# Nanobody design against a BolA protein

The target is the BolA protein from Rhodospirillales.

Target sequence: MDYRTRIEDKLTRHLEPVRLRIKDVSHRHAGHADRRVSDAPEGGETHFSVEVVSARFDGMARLARHRLVNELLADELKERVHALQLRTLTPAEDAAAADSPRRR

Starting nanobody, numbered sequentially rather than by an antibody scheme: EVQLLESGGGEVQPGGSLRLSCAASGFIIGSNLMSWYRQAPGKQREWVSVIRPNGGTTYAESVKGRFTISRDNAKNTLYLQMSSLRAEDTAVYYCTSLQKDPETGDYRRLYWGQGTLVTVKP

Predicted starting complex, target first:
């Protein structure tokens, strides 16, 4: 099972998201001197952008939400995933963000 | 309108078998991430199994080897075949759907069925 599928599986099982986006962004920074990105092994899966919308985040500060996601994905972070870019929203926060025209 | 309607629950003796069905309408289940969850009285809801759009399946450790998730895309129906049932399997079982956007690949719109009760007699 590839790392994207492992991440998807763990986040859906534990967070019951109403919306989930997972993108492999391992090569996004290849244009400038980020040595870790340019050293990424062939096949990617070292950097992911994750947006997760879940009612399980209700009442949690953003730091606590990020800690929870990192704990859920501890194995993946230990093995191959070097970085997660996280956006962690409640359904109410997601609805408010969708009304913003500044999401160019 | 999206609907998920579970059926097939009932009372069963320990060691028995049941097949749960979840009839879906308003979307095509083969495109979605389809799951079973359960909630025993006084306990938190727990994940049981998933079948992904590509057909891959995963199970909670407590049910692995005893439960089988499957789908019939022609009937737009999700199944959970349960065997070797135990008292701890007593719960309301819920079918869920998480829709995949075919253009972006993002998952969205989590829907829940109303549940079907499974009781395993002591």
């Amino acid at each position: 099972m590839d790392y994207r599928t492992r991440i998807e599986d763990k986040l859906t099982r534990h967070l019951e998201p109403v919306r989930l986006r997972i993108k492999d962004v391992s090569h996004r920074h290849a244009g400038h001197a980020d040595r870790r990105v340019s050293d990424a092994p062939e096949g990617g899966e070292t950097h992911f952008s994750v947006e997760v919308v879940s009612a399980r985040f209700d009442g949690m500060a953003r730091l606590a939400r990020h800690r929870l996601v990192n704990e859920l994905l501890a194995d993946e972070l230990k093995e191959r995933v070097h970085a997660l870019q996280l956006r962690t929203l409640t359904p109410a926060e997601d609805a408010a963000a969708a009304d913003s025209p500044r999401r160019r | 309108e999206v609907q998920l309607l579970e059926s097939g629950g009932g009372e069963v003796q320990p060691g028995g078998s049941l097949r749960l069905s979840c009839a879906a309408s308003g979307f095509i289940i083969g495109s979605n991430l389809m799951s079973w969850y359960r909630q025993a009285p006084g306990k938190q809801r727990e994940w049981v199994s998933v079948i992904r759009p590509n057909g891959g399946t995963t199970y909670a450790e407590s049910v692995k080897g005893r439960f089988t998730i499957s789908r019939d895309n022609a009937k737009n129906t999700l199944y959970l075949q349960m065997s070797s049932l135990r008292a701890e399997d007593t719960a309301v079982y819920y079918c869920t759907s998480l829709q995949k956007d075919p253009e972006t690949g993002d998952y969205r719109r989590l829907y829940w069925g109303q549940g079907t009760l499974v009781t395993v007699k002591p």

All structures and changes in binding described here are computational predictions, not laboratory measurements.

## The binder's CDR2 and CDR3 loops

The first design changes lysine 100 to threonine in CDR3, the binder's third antigen-binding loop, and predicted affinity decreases. A long, positive side chain gives way to a short, neutral one. Neither version is placed reliably on the target, so no contact explains the loss. The starting sequence remains the parent, meaning the best design so far, on which the next replacement is made.

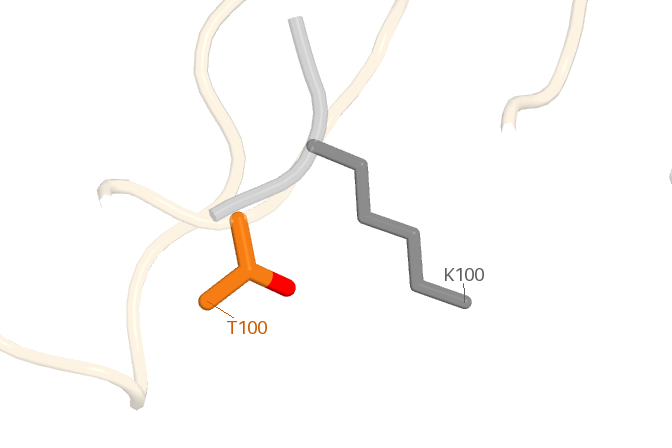
Lysine 100 to threonine, with the old side chain gray and the new one orange; target residues, blue in other close-ups, are too distant to appear. Only one of the repeated predictions is pictured each time, with dashes for its possible hydrogen bonds; the text counts only contacts that most of the models share.

Changing threonine 58 to histidine, in the binder's CDR2, brings a predicted loss. Histidine puts an imidazole ring where a small hydroxyl-bearing side chain stood, but with the docking uncertain, its partners are unknown.

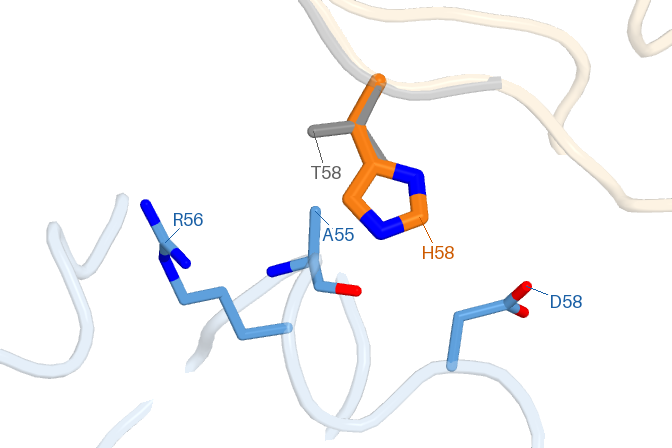
Threonine 58 to histidine near target Ala55, Arg56 and Asp58, with the parent overlaid on the new pose.

Also in CDR2, glycine 56 to serine leaves predicted affinity about the same. Serine adds a hydroxyl and allows the backbone less freedom, yet the binder's position stays unresolved. The parent keeps Gly56.

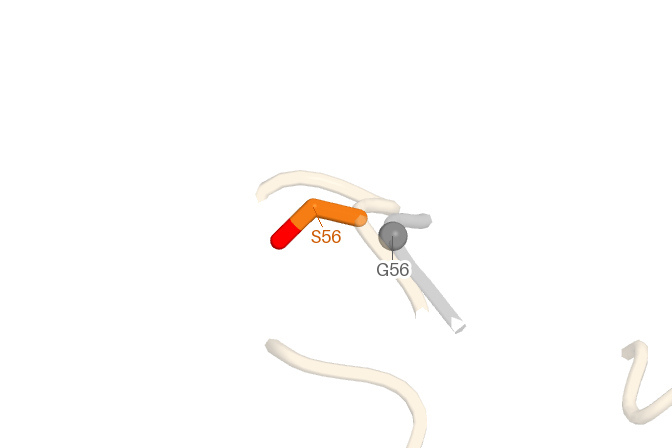
Glycine 56 to serine, with no target residue near enough to draw.

With leucine 110 to phenylalanine in CDR3, the modelled interface deteriorates. Both residues are hydrophobic, so size or shape may matter here, although there is no dependable pose against which to check that idea.

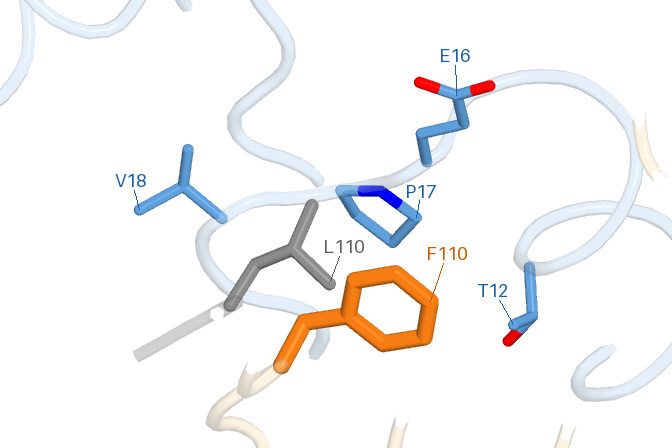
Leucine 110 to phenylalanine, shown with target Thr12, Glu16, Pro17 and Val18.

Replacing arginine 52 with asparagine in CDR2 decreases predicted affinity. Trading the positive charge for a short, neutral amide is not enough to settle the binder on the target.

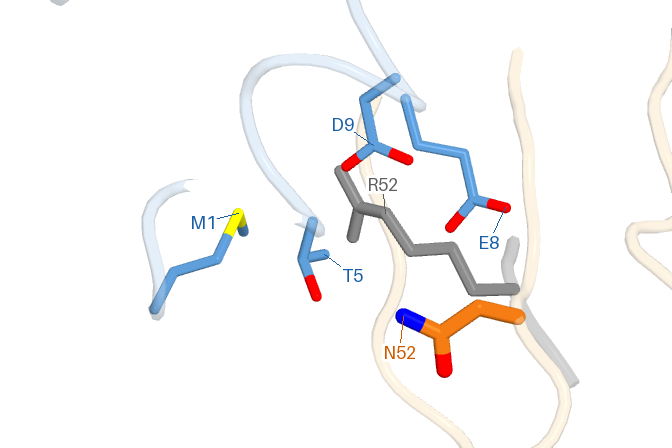
Arginine 52 to asparagine, shown with target Met1, Thr5, Glu8 and Asp9.

Tyrosine 107 to lysine, in CDR3, gives a predicted loss. An aromatic ring becomes a flexible, positive chain, and the models are too uncertain to say whether the missing ring or the added charge matters.

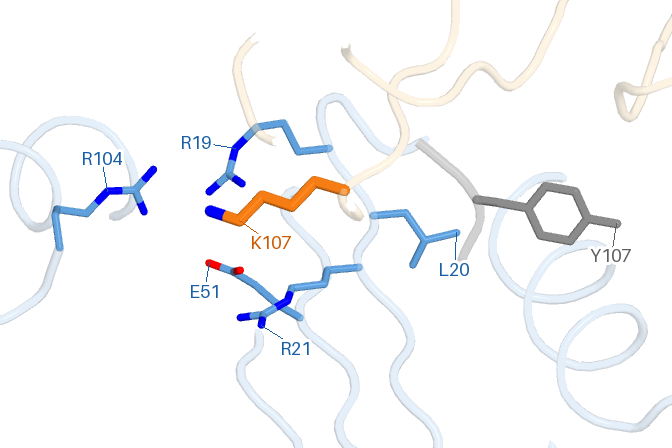
Tyrosine 107 to lysine near target Arg19, Leu20, Arg21, Glu51 and Arg104, with the parent overlaid on the new pose.

The next design combines leucine 98 to phenylalanine with glycine 105 to tryptophan, and the modelled interface deteriorates. Both add aromatic bulk to CDR3. Their effects cannot be separated, and no trustworthy contacts emerge.

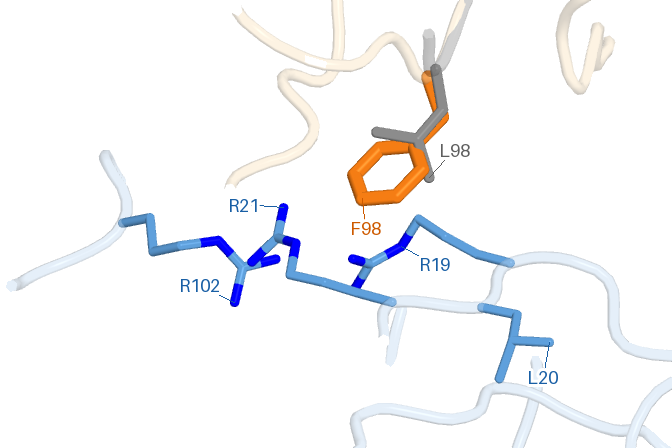
Leucine 98 to phenylalanine near target Arg19, Leu20, Arg21 and Arg102, with the parent overlaid on the new pose.

When arginine 109 changes to isoleucine, predicted affinity decreases. This CDR3 position loses its charge and becomes branched and hydrophobic, while the binding geometry remains undefined.

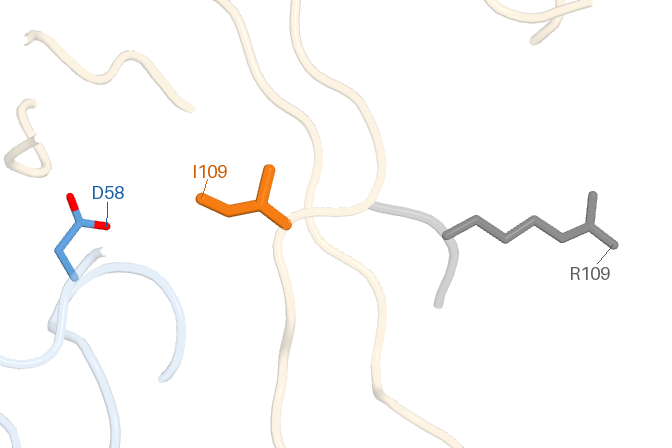
Arginine 109 to isoleucine near target Asp58, with the parent overlaid on the new pose.

Aspartate 106 to glutamine, together with leucine 110 to tyrosine, produces a predicted loss. CDR3 gives up a negative charge and gains a ring, but neither change can be singled out, and the placement is still unreliable. The starting sequence is still the parent.

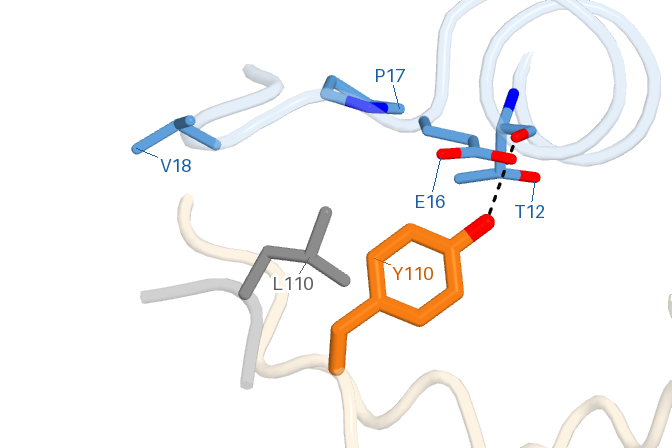
Leucine 110 to tyrosine, shown with target Thr12, Glu16, Pro17 and Val18.

## Facing the target's N-terminal helix

Arginine 52 to tyrosine, in CDR2, brings a large predicted gain. The binder now takes a well-defined position, with Tyr52 lying against target Met1 and Asp9 and forming a hydrogen bond to Asp9, a helix residue.

Tyrosine offers a flat surface for packing and a hydroxyl at the end of a rigid ring. That combination probably matters, since asparagine also removes the charge and can form hydrogen bonds, yet gives a predicted loss. Arginine might look the natural partner for an aspartate, but opposite charges alone do not ensure a fit. This design becomes the parent.

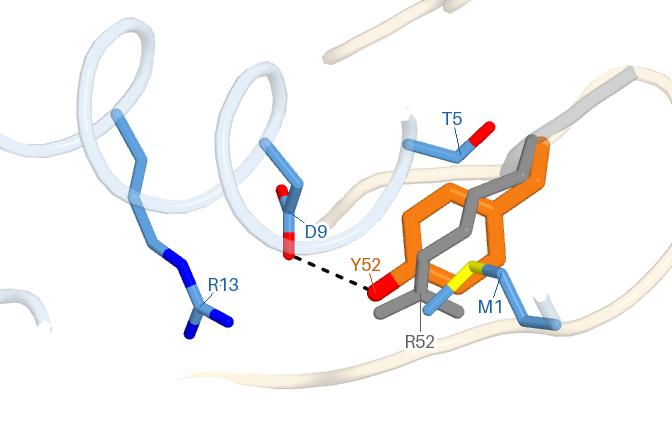
Arginine 52 to tyrosine near target Met1, Thr5, Asp9 and Arg13, with the previous parent overlaid on the new pose.

Leucine 98 to arginine, in CDR3, sharply decreases predicted affinity. In the parent, Leu98 rests against Glu8 of the target helix; with arginine, the binder no longer has a reliable placement. A glutamate has methylene groups as well as a charged tip, and leucine may suit a close fit there that a longer, charged residue disturbs. Leu98 stays.

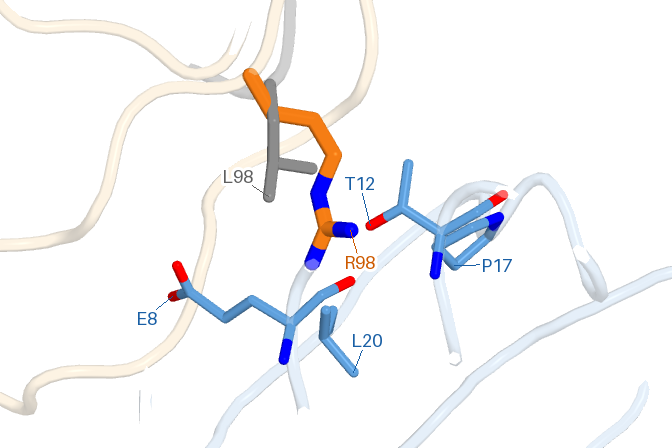
Leucine 98 to arginine, overlaid on the parent's pose beside target Glu8, Thr12, Pro17 and Leu20.

## CDR3 along the target's strand and helix

A design pairing glutamate 103 to arginine with tyrosine 107 to threonine improves the modelled interface. Binder Glu103 has no consistent partner, and the new arginine only grazes the target's own Arg103. Binder Tyr107 lies against target Arg19, Arg21 and Glu51 and hydrogen-bonds to Glu51, whereas Thr107 keeps just the contact with Arg19. Binder Asp106 also loses its packing against target Arg21.

The contacts, mostly lost, do not explain the gain. One possibility is that threonine, which favors an extended backbone, suits a segment running beside the target's strand better than tyrosine or the lysine tried earlier. Both replacements pass into the new parent.

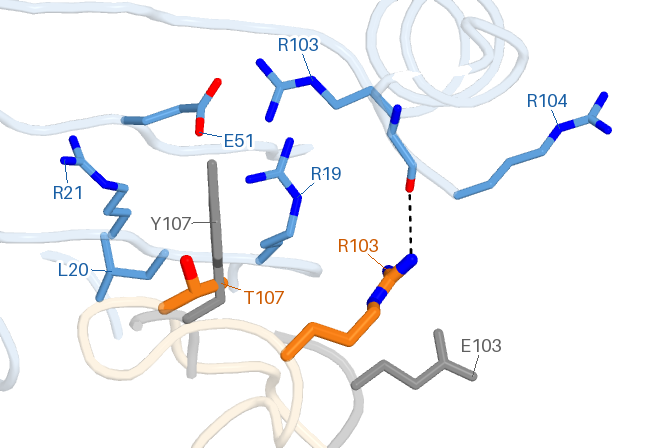
Tyrosine 107 to threonine and glutamate 103 to arginine, shown with target Arg19, Leu20, Arg21, Glu51, Arg103 and Arg104.

On this parent, leucine 98 to arginine again causes a large predicted loss. The Leu98 contact with target Glu8 gives way to an uncertain pose, as before. The same result in both backgrounds suggests that the difficulty lies with arginine at this position, whichever residues the parent has at 103 and 107.

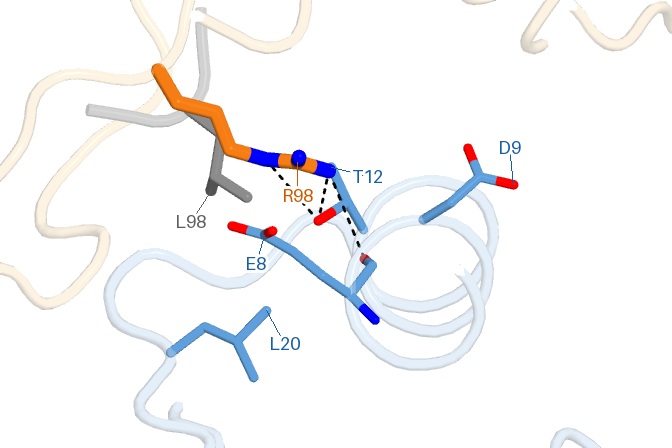
Leucine 98 to arginine, shown with target Glu8, Asp9, Thr12 and Leu20.

Returning binder arginine 103 to glutamate leaves predicted affinity essentially unchanged. The glancing contact with target Arg103 disappears, and binder Asp106 regains its packing against target Arg21. This reversal separates the earlier pair: position 103 makes little difference, so Thr107 appears to account for that gain. The parent retains Arg103.

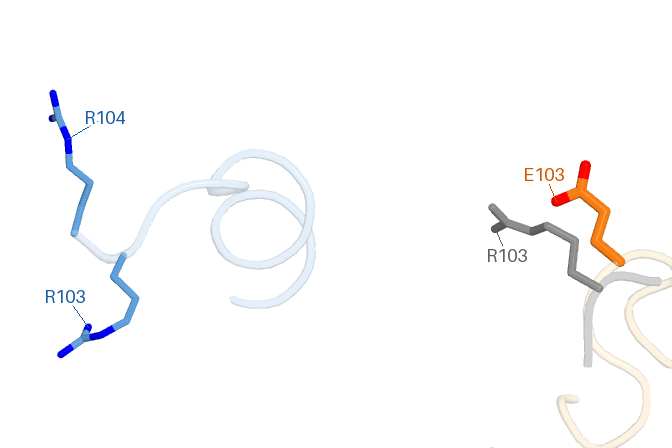
Binder arginine 103 to glutamate, shown with the target's Arg103 and Arg104.

With aspartate 106 to lysine, the modelled interface deteriorates greatly. Binder Asp106 makes a backbone-to-backbone hydrogen bond with target Ile22 and sits against Lys23, while Lys106 only brushes Leu20, Arg21 and Ile22. This target strand carries Arg19, Arg21 and Lys23, so an added positive charge is plausibly repelled. A side-chain replacement can thus cost a backbone bond, presumably by shifting the loop. Asp106 is kept.

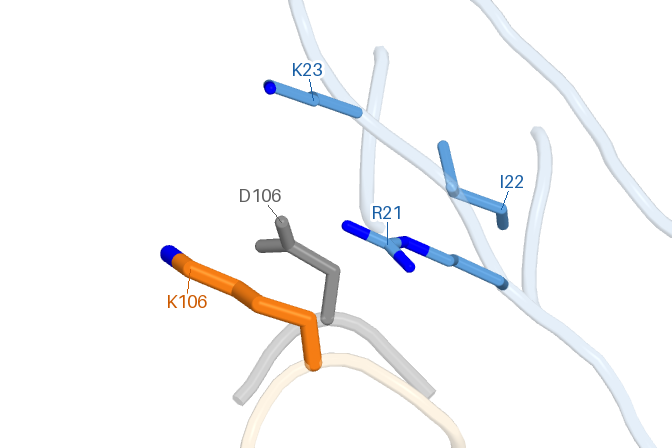
Aspartate 106 to lysine, shown with target Arg21, Ile22 and Lys23.

Combining leucine 98 to arginine with aspartate 106 to tyrosine decreases predicted affinity steeply. The parent's residues contact target Glu8, Ile22 and Lys23, but the new design cannot be placed with confidence. Since Arg98 alone causes a large loss, this says little about Tyr106.

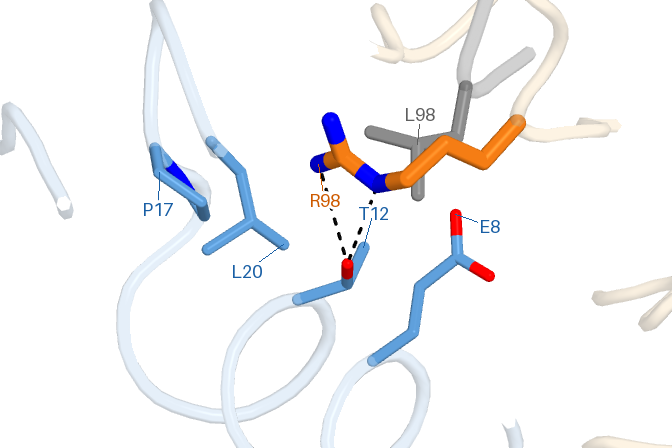
Leucine 98 to arginine in the paired design, shown with target Glu8, Thr12, Pro17 and Leu20.

Tyrosine 52 to tryptophan, made alongside leucine 98 to lysine, gives a large predicted loss. No dependable pose replaces the parent's contacts with target Met1, Glu8 and Asp9. Tryptophan is bulkier than tyrosine and lacks its hydroxyl, while lysine resembles the arginine already tried at 98. Either or both could be responsible, and neither is kept.

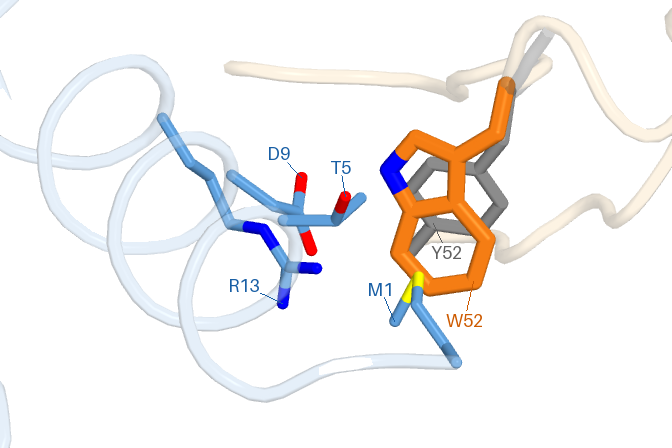
Tyrosine 52 to tryptophan, overlaid on the parent's pose beside target Met1, Thr5, Asp9 and Arg13.

When aspartate 106 changes to glutamine and arginine 109 to methionine, the modelled interface deteriorates markedly. Gln106 still lies against target Lys23 but loses the backbone hydrogen bond to Ile22. Binder Arg109 packs against target Arg19 despite their like charges, whereas Met109 scarcely reaches Val18 and Arg19. Any relief from repulsion seems outweighed by lost packing, lost backbone pairing or the missing negative charge. The parent is unchanged.

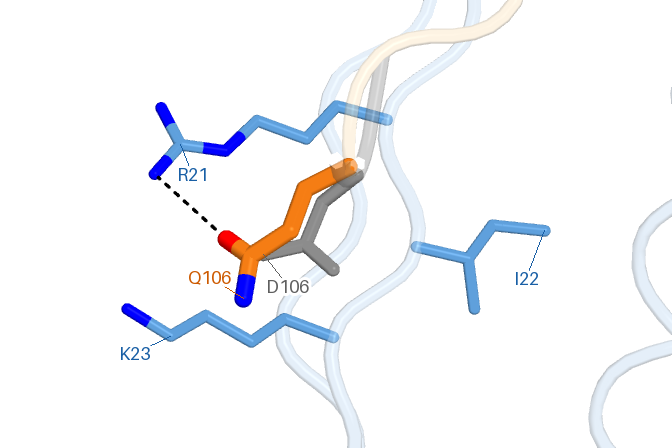
Aspartate 106 to glutamine, shown with target Arg21, Ile22 and Lys23.

Threonine 104 to aspartate increases predicted affinity. Thr104 has no lasting contact with the target, but Asp104 forms a salt bridge with target Arg21. Nearby, binder Asp106 gains its own salt bridge to Arg21 and a backbone hydrogen bond to target Arg4. The added carboxylate complements the basic strand and may help seat the neighboring part of CDR3. This replacement is carried forward.

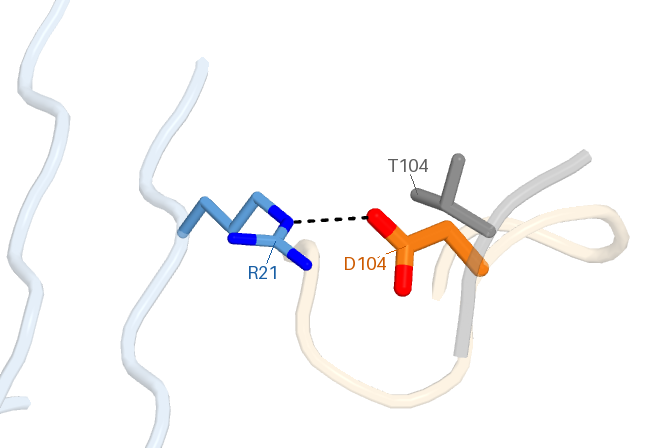
Threonine 104 to aspartate, shown with target Arg21.

## The interface as a whole

The best design overall carries arginine 52 to tyrosine, glutamate 103 to arginine, threonine 104 to aspartate and tyrosine 107 to threonine. It shows a large predicted gain over the start, and its interface is modelled with confidence.

Final sequence: EVQLLESGGGEVQPGGSLRLSCAASGFIIGSNLMSWYRQAPGKQREWVSVIYPNGGTTYAESVKGRFTISRDNAKNTLYLQMSSLRAEDTAVYYCTSLQKDPRDGDTRRLYWGQGTLVTVKP

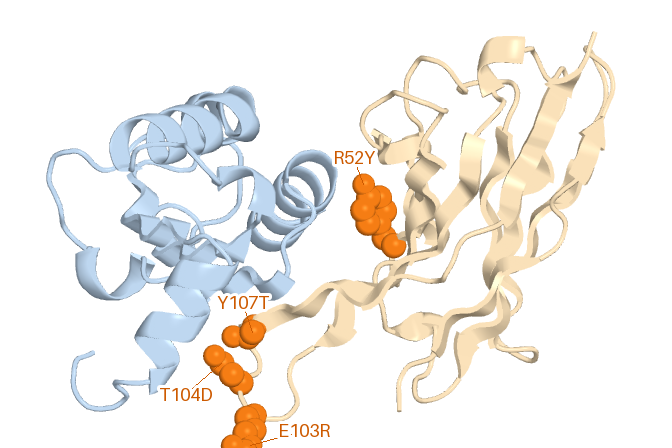
The final complex, with the target pale blue, the binder pale orange and the side chains that differ from the start as orange spheres.

Against the target's N-terminal helix, the predictions favor tyrosine at binder position 52, packing against Met1 and Asp9 and hydrogen-bonding to Asp9. They also favor a moderately sized, nonpolar leucine at 98, beside target Glu8. Binder Leu110 lies against target Thr12, Glu16 and Pro17.

Along the basic strand, they favor backbone pairing supported by acidic side chains. Binder Asp106 and Arg108 bond to the backbones of target Ile22 and Leu20, respectively, and Arg108 also forms a salt bridge with target Glu8. Aspartates at 104 and 106 engage target Arg21, while the small Thr107 and the long Arg109 rest against target Arg19. Binder position 103 accepts either charge.

The binder's framework contributes too, although no replacement tests it. Tyr37, Arg45 and Trp112 gather around target Glu16, with Arg45 forming a salt bridge and Tyr37 also bonding to the backbone of target Thr12. Trp47 meets target Arg13, and Gln44 meets target Arg56.

The predictions argue most strongly against arginine at binder position 98 and lysine at 106. With less structural support, they also disfavor asparagine at 52, lysine at 107, hydrophobic substitutes for Arg109 and aromatic rings at 110. Overall, they favor a binder that keeps its packing on the helix and its backbone bonds to the strand while offering negative charge to target Arg21.